# A helical minibinder against an Ignisphaera DUF5591 protein

The target is a DUF5591 domain-containing protein from Ignisphaera, possibly one domain of it: MSVPPGVIVLRSSVDGDLFKHPHVALWHKFLLEYFTPEPKPLALILPCTGVKPYRLSPTHRIADSRIARLGLESVVSIYVISEPMVLVPRELDIYYPFANYDYPPNHLSLESRRIFVDILSRVIRKLRIHRAIVAVLPQHHRSILLEALERAGEKMAIEIVPYGRKAFNTISRAVDMLYKLSKL

The starting design is a 66-residue minibinder: QRRRARRRRLRRLEAAFGKVLSKYLREFLKFLLELEEASKDRQKREELEEFLEALEEDFLRHLRRR

Computed backbone of the complex, before any changes:
């Protein structure tokens, strides 16, 4: 069955709680049991977007363009925080199911939020391999990440920059921070 | 059987194009194949087959764009 990138076949509004969808559960199991980050010195965490694949969204395009202009591709890993996928290495954004879902933030139940935080707390510890991490996130993802970090019980070198009305400027500043860190 | 043929096809694709695959996609495909081989539950195997079909098509689509 062909599911091209951008064709939405998994919808939280219609298909029930996607945190319980069998393909999402398989991704969660992989994250917990097999996922091992590549040991690049730095990481950037971005939010998921309504536009799929994520690389076509305006915010991801700004990040990609600035990373390329500053020559950071080989030293910065990009990850995406997502309902229901929890954490997605950005290069997977064109593949099913990462390119084929819709999950508006207000569909997140308390039960599914607990699952999100639990899985993220266990996976985020794996990102300690990165010397420093900059996260550019809207408030709801920032809240989830902070709770996951507290549950993980470890201090990590993560700078969380709010994703507000000036998102493009904020993303640019985050990449500039990573550039300065790459010179250390 | 269809499941066995798919597994052989995916392993050949990995062997031939492993250098162009993302590390994460390769590891995820390997994980799914191992889980399918170990599964005794027919419904779970069918869910895995659907997933593997979707990923194979996405991978081939990516290669054609090169």
């Amino acid at each position: 069955m062909s599911v091209p990138p951008g064709v939405i076949v998994l919808r939280s509004s219609v298909d029930g709680d996607l945190f319980k969808h069998p393909h999402v559960a398989l991704w969660h199991k992989f994250l917990l049991e097999y996922f091992t980050p590549e040991p690049k010195p730095l990481a950037l965490i971005l939010p998921c977007t309504g536009v799929k694949p994520y690389r076509l969204s305006p915010t991801h395009r700004i990040a990609d363009s600035r990373i390329a202009r500053l020559g950071l591709e080989s030293v910065v890993s990009i990850y995406v925080i997502s309902e229901p996928m929890v954490l997605v290495p950005r290069e997977l954004d064109i593949y099913y199911p990462f390119a084929n879902y819709d999950y508006p933030p207000n569909h997140l139940s308390l039960e599914s939020r607990r699952i999100f935080v639990d899985i993220l707390s266990r996976v985020i510890r794996k990102l300690r391999i990165h010397r420093a991490i900059v996260a550019v996130l809207p408030q709801h993802h920032r809240s989830i990440l902070l709770e996951a970090l507290e549950r993980a019980g470890e201090k990590m070198a993560i700078e969380i920059v709010p994703y507000g009305r000036k998102a493009f400027n904020t993303i640019s500043r985050a990449v500039d921070m990573l550039y300065k860190l790459s010179k250390l | 059987q269809r499941r066995r043929a798919r597994r052989r096809r995916l392993r050949r694709l990995e062997a031939a194009f492993g250098k162009v695959l993302s590390k994460y996609l390769r590891e995820f495909l390997k994980f799914l194949l191992e889980l399918e081989e170990a599964s005794k539950d027919r419904q779970k195997r069918e869910e895995l087959e659907e997933f593997l079909e979707a990923l194979e098509e996405d991978f081939l689509r990516h290669l054609r764009r090169r």

The site combines a helical surface of the target, including His23, Leu26 and Phe30, with loops at its N-terminus, at Phe35 to Glu38 and at Ile94 to Tyr96. The binder meets it with helices 2 and 3. All structures and binding effects here come from calculation, not experiment. Every substitution is in the binder, and each mutant is built on and compared with the best sequence so far, called the working design.

## The rim of the interface

The first mutant is L32R/E53D/R61K. Binder Leu32 rests on target Leu26, Glu53 grazes target Met1, and Arg61 hydrogen-bonds to target Ser2 while lying against Pro4 and Pro5. With these substitutions, predicted binding comes out far weaker than for the starting design. No reliable bound arrangement emerges. Placing a charge against a leucine is a plausible cause, but the three changes cannot be separated.

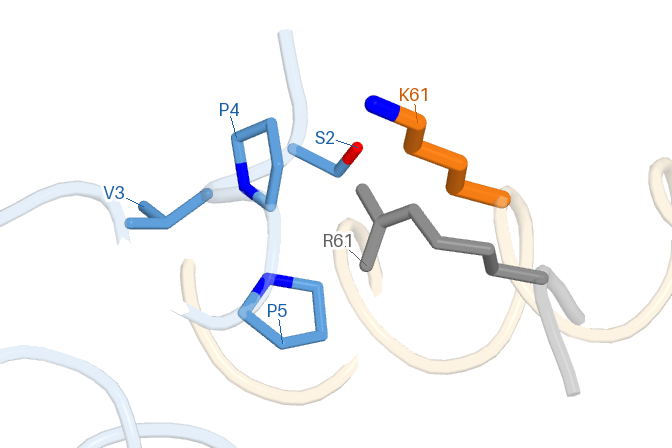
R61K beside target Ser2, Val3, Pro4 and Pro5, with the old side chain gray, the new one orange and the target's residues blue. These views use one predicted model apiece and draw its polar contacts as dashes; the text counts only contacts that most of the models share.

E27W replaces a binder glutamate that lies against target Phe30. In silico, this mutant's affinity declines sharply, and its placement on the target becomes uncertain. An aromatic neighbor might seem to invite tryptophan, but the rigid indole is probably too large for the space.

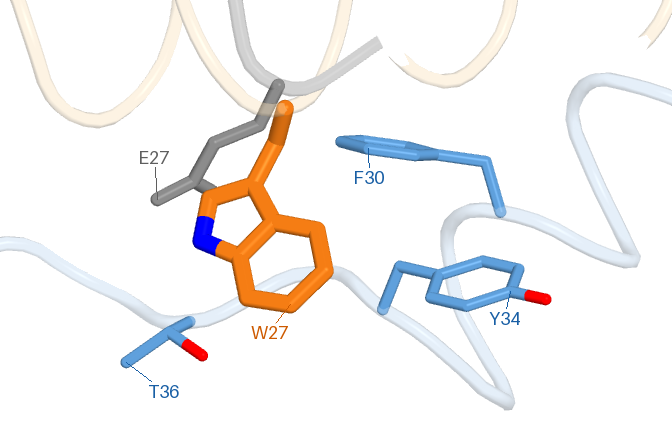
E27W with target Phe30, Tyr34 and Thr36.

S22D/L55W alters two marginal contacts: binder Ser22 brushes target Glu91 and Leu92, and Leu55 brushes target Tyr95 and Tyr96. The mutant's predicted affinity is lower than the working design's. Asp22 now sits against target Glu91, Trp55 hardly reaches target Tyr96, and binder Arg61 leaves the target's prolines. Adjacent acids may repel, while the tryptophan adds bulk with little contact.

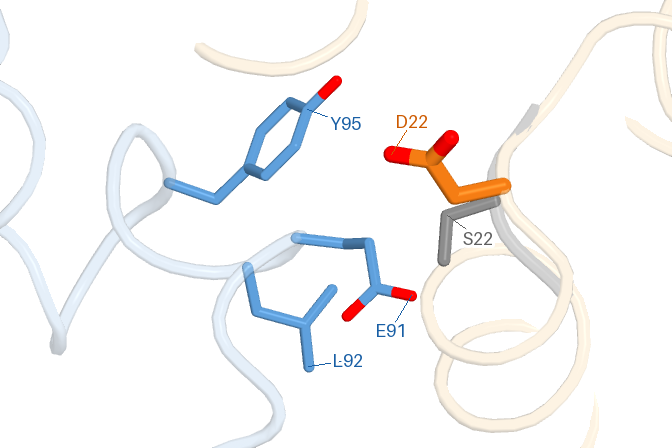
S22D with target Glu91, Leu92 and Tyr95.

## The aromatic center

In F31I/E50R/F51G, binder Phe31 starts against target Lys29, Phe30 and Tyr34, Glu50 at the edge of target His23, and Phe51 against target His23, Leu26, Tyr96 and Pro97. Incorporating these substitutions is expected to reduce affinity greatly. The model finds no convincing complex. Both helices lose a ring, which likely hollows out the interface, and glycine may also loosen helix 3.

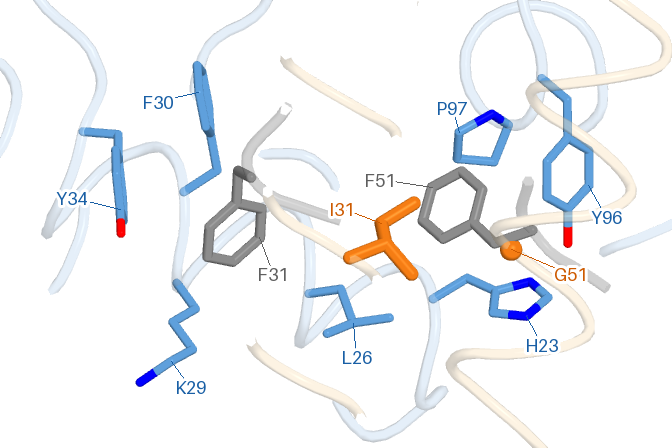
F51G and F31I, laid onto the earlier design's pose, with target His23, Leu26, Phe30, Tyr34 and Tyr96.

L35V/F51S/D58I changes binder Phe51 again, along with Leu35, which skims target Leu26, and Asp58, which contacts target Tyr95 and hydrogen-bonds to the Tyr96 backbone. Predicted affinity is compromised. Val35 has no lasting contact, and Ser51 only grazes target His23 and Leu26. Ile58 lies against both target tyrosines, but its side chain cannot hydrogen-bond. The lost packing at 51 and the lost bond at 58 may both matter.

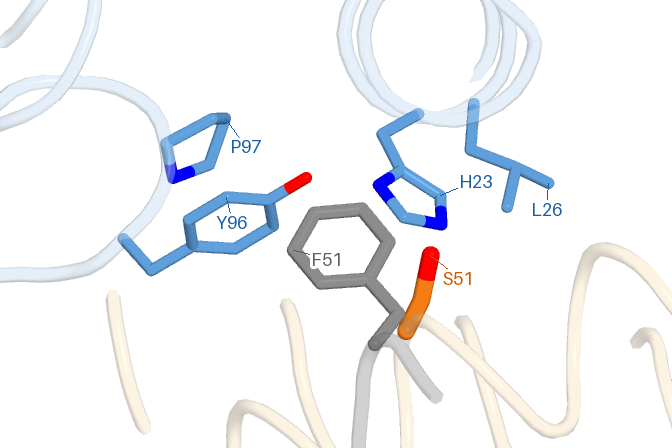
F51S with target His23, Leu26, Tyr96 and Pro97.

## The loop leading into helix 2

S22Y enlarges the binder serine that lightly touches target Glu91 and Leu92. Relative to the working design, it makes the predicted interaction much weaker. No dependable binding mode is found, suggesting that this loop position has little room for a ring.

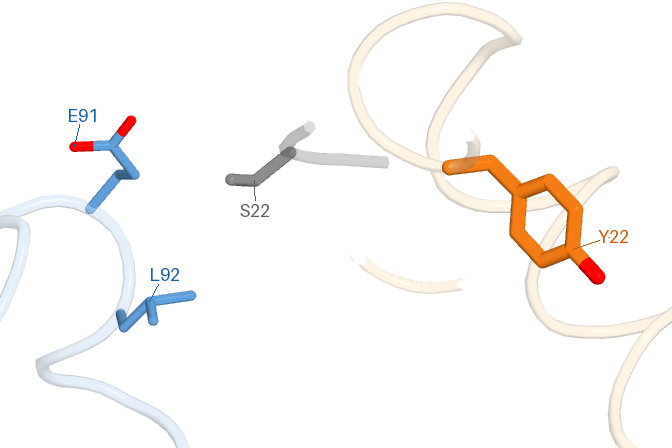
S22Y, laid onto the earlier design's pose, with target Glu91 and Leu92.

S22R/Y24S changes the same serine together with binder Tyr24, which nestles among target Phe35, Pro37, Pro89, Glu91 and Leu92 and hydrogen-bonds to the Glu38 backbone. With this pair, modelled binding comes out weaker. Arg22 forms salt bridges with target Glu38 and Glu91, though it also approaches the like-charged Lys40. Ser24 hydrogen-bonds to target Glu91 but gives up Phe35, Pro37 and the backbone bond. The new polar contacts apparently cannot repay the loss of a well-enclosed ring.

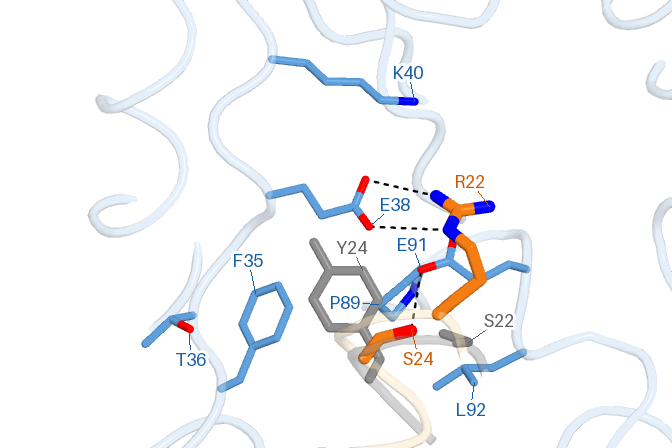
Y24S and S22R with target Phe35, Glu38, Lys40, Pro89, Glu91 and Leu92.

## The face of helix 3

E50L replaces the binder glutamate at the fringe of target His23. In silico, affinity is on par with the working design, which is retained. Leu50 makes equally scant contact, while binder Glu47 gains a hydrogen bond to that histidine. A hydrophobic side chain presumably offers little where it buries so little.

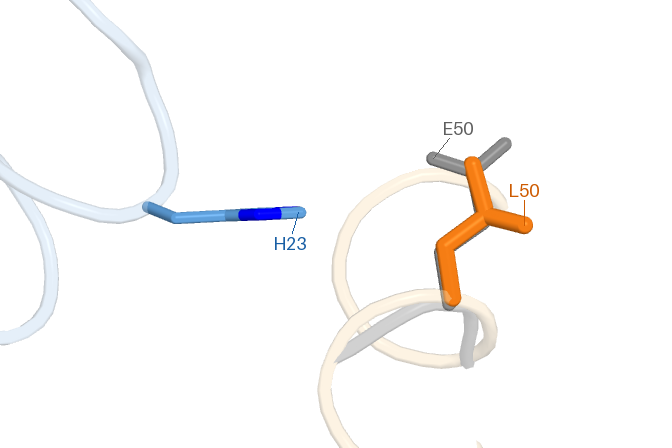
E50L with target His23.

A54F replaces a small binder alanine that sits against target Tyr96. The mutant's computed affinity is higher, and it becomes the working design. Phe54 keeps the tyrosine contact and reaches target Val3, probably filling a hydrophobic gap that alanine leaves open. Elsewhere, binder Glu27 gains contact with target Tyr34, while Glu47 loses its hold on target Pro22 and His23.

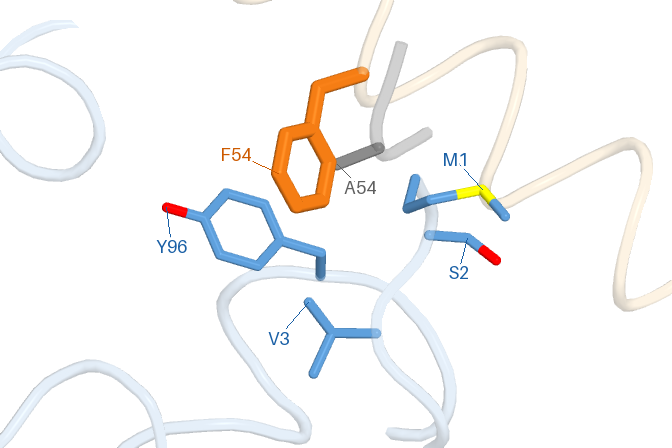
A54F with target Met1, Ser2, Val3 and Tyr96.

Next comes F51L/H62E. Binder Phe51 now touches target His23, Leu26 and Tyr96, while His62 contacts target Pro5, Ile94 and Tyr95 and hydrogen-bonds to the Ile94 backbone. Incorporating the pair is predicted to boost affinity, and both substitutions are carried forward. Leu51 keeps the phenylalanine's partners, as serine did not, and binder Phe54 and Glu50 settle against target His23. Leucine may fit better beside the new ring at 54. Glu62 loses most of the histidine's contacts, so these do not explain the gain, and neither substitution can be credited alone.

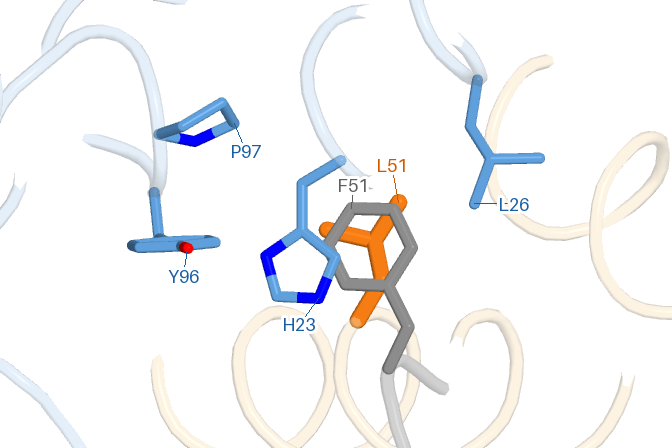
F51L with target His23, Leu26, Tyr96 and Pro97.

## Helix 2 and the far end of helix 3

In F28W/F31Y/R61Y, binder Phe28 starts against target Trp27 and Phe30, and Phe31 against target Lys29, Phe30 and Tyr34. Arg61 hydrogen-bonds to target Ser2 and touches Pro5. Expected affinity is compromised. Trp28 adds contact with target Leu26 and Tyr31 a hydrogen bond to target Glu33, but Tyr61 makes no stable contact. Releasing the target's N-terminus may outweigh those additions, or the larger rings may fit less comfortably.

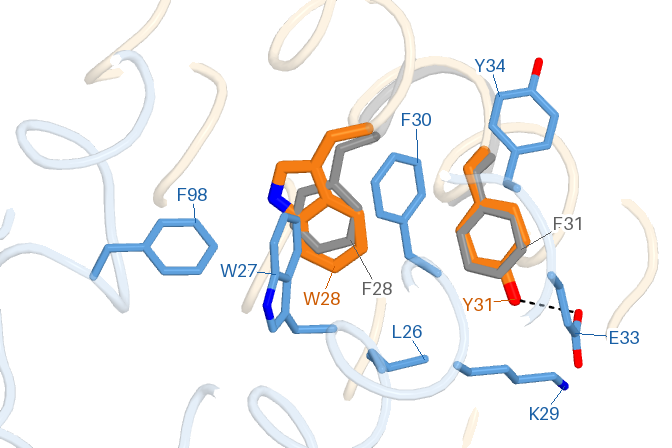
F31Y and F28W with target Leu26, Trp27, Lys29, Phe30, Glu33 and Tyr34.

E27Q/E34Q/F59L changes binder Glu27, now against target Phe30 and Tyr34, along with Glu34 and Phe59, which skim target Tyr34 and Tyr95 respectively. Relative to the working design, it makes the predicted interaction stronger, and all three substitutions are kept. Gln27 retains its aromatic neighbors and hydrogen-bonds to the backbone of target Thr36, a bond that binder Lys23 gives up. Gln34 and Leu59 remain peripheral, while binder Lys30 gains contact with target Tyr34. A neutral amide, far slimmer than tryptophan, plausibly suits position 27, although its contribution is not isolated.

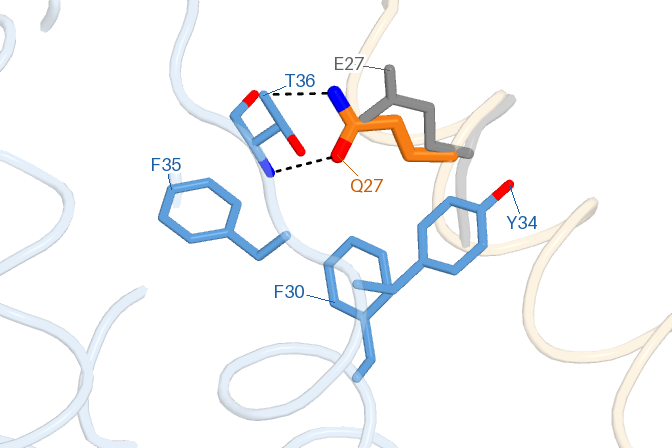
E27Q with target Phe30, Tyr34, Phe35 and Thr36.

F28L/R61K trims two binder side chains. Phe28 lies on target Trp27 and Phe30, and Arg61 now hydrogen-bonds to target Ser2 and the Val3 backbone while covering Pro4 and Pro5. With this pair, computed binding comes out weaker. Leu28 keeps both aromatic partners, but Lys61 holds only target Ser2. Lysine preserves the charge yet lacks arginine's broad, flat guanidinium group, which may be what this loop requires. The smaller side chain at 28 could also contribute.

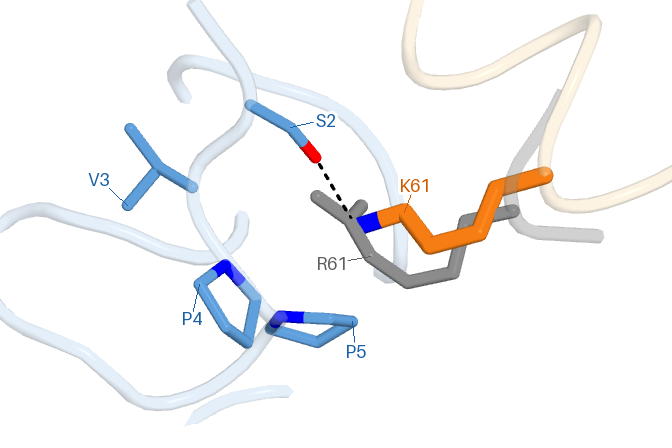
R61K with target Ser2, Val3, Pro4 and Pro5.

E57R reverses the charge of a binder residue lying against target Met1 and Ser2. In silico, affinity stays about level, so Glu57 remains. Arg57 keeps both contacts and adds a hydrogen bond to the backbone of target Met1. At an exposed chain end, such a bond is probably worth little more than the bonds to water it replaces.

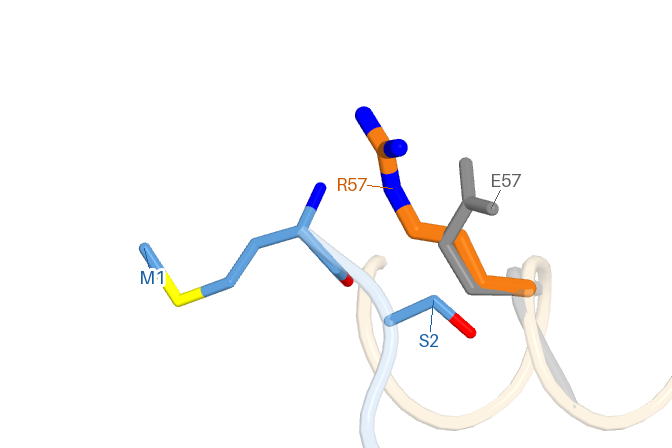
E57R with target Met1 and Ser2.

K30V/D58I replaces binder Lys30, which leans on target Tyr34, and Asp58, which contacts target Tyr95 and bonds to the Tyr96 backbone. The mutant's predicted affinity is far lower. Val30 and Ile58 still touch target Tyr34 and Tyr95 respectively, but the backbone bond is gone, as in the earlier mutant containing D58I. That may leave a polar target group without a partner. Both new residues are also beta-branched, which can strain helices.

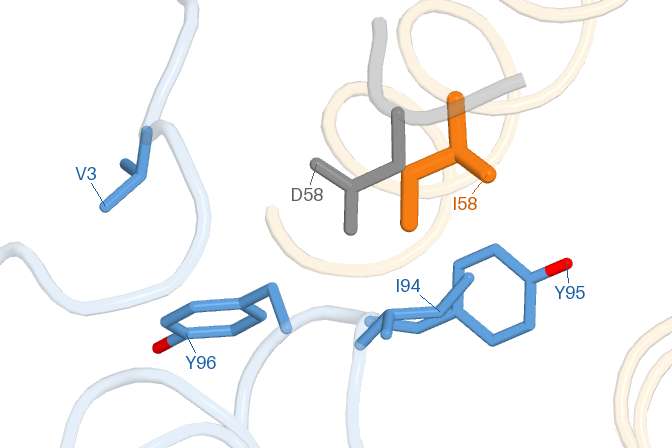
D58I with target Val3, Ile94, Tyr95 and Tyr96.

Y24R/L25H changes binder Tyr24, enclosed by target Phe35, Pro37, Glu38, Pro89, Glu91 and Leu92, and Leu25, which rests on target Tyr95. Incorporating these substitutions is expected to reduce affinity severely, and they are not kept. The binder no longer takes up a credible position. Despite the nearby acids, this pocket seems to prefer an aromatic ring, as the Y24S mutant also suggests, and a polar histidine at 25 may add to the cost.

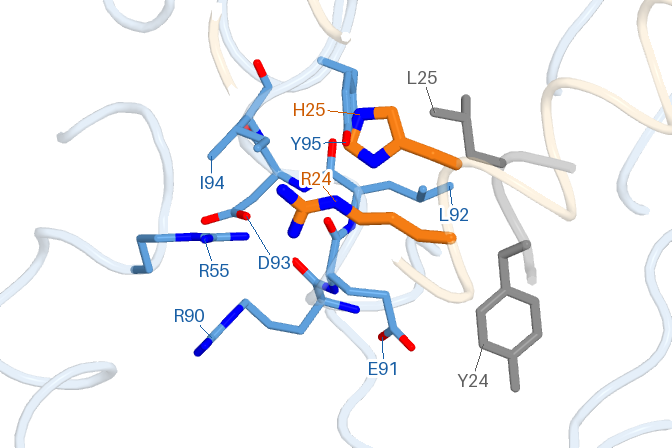
Y24R and L25H, laid onto the earlier design's pose, with target Arg90, Glu91, Leu92, Ile94 and Tyr95.

## The whole interface

The best design overall carries E27Q/E34Q/F51L/A54F/F59L/H62E: QRRRARRRRLRRLEAAFGKVLSKYLRQFLKFLLQLEEASKDRQKREELEELLEFLEEDLLRELRRR

Its interface is modelled with confidence, and it is predicted to bind far better than the starting design.

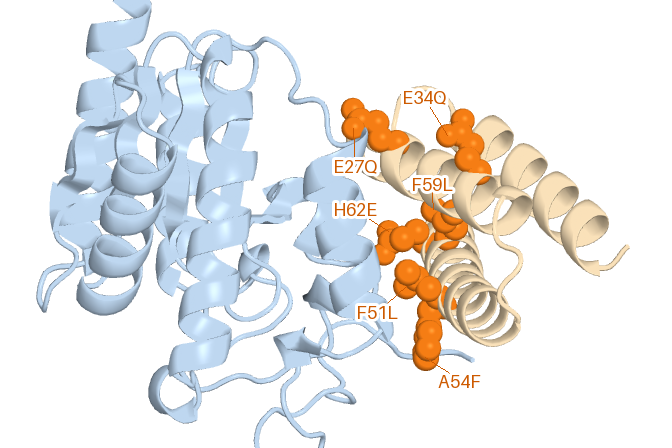
The final complex, with the target pale blue, the binder pale orange and the side chains that differ from the start as orange spheres.

On binder helix 2, the predictions favor Tyr24 in the pocket formed by target Phe35, Pro37, Pro89 and Leu92, with Leu25 against target Tyr95. They favor phenylalanines at 28 and 31 around target Phe30, and a slim polar residue such as Gln27 beside target Thr36.

On helix 3, they favor a substantial hydrophobic residue such as Leu51 against target Leu26, and Phe54 between target Val3 and Tyr96, the only gain traced to a single substitution. Binder Asp58 and Arg61 supply hydrogen bonds to the target's loops. Every mutant replacing either is predicted to bind less well, though always with other changes present. Binder positions 50 and 57 appear tolerant.

The predictions argue against bulky rings at binder positions 22 and 27, and suggest avoiding an acid beside target Glu91 and very small residues at binder positions 24 and 51. Overall, they favor filling hydrophobic gaps and preserving bonds to the target's loop backbones over adding polar contacts at the rim.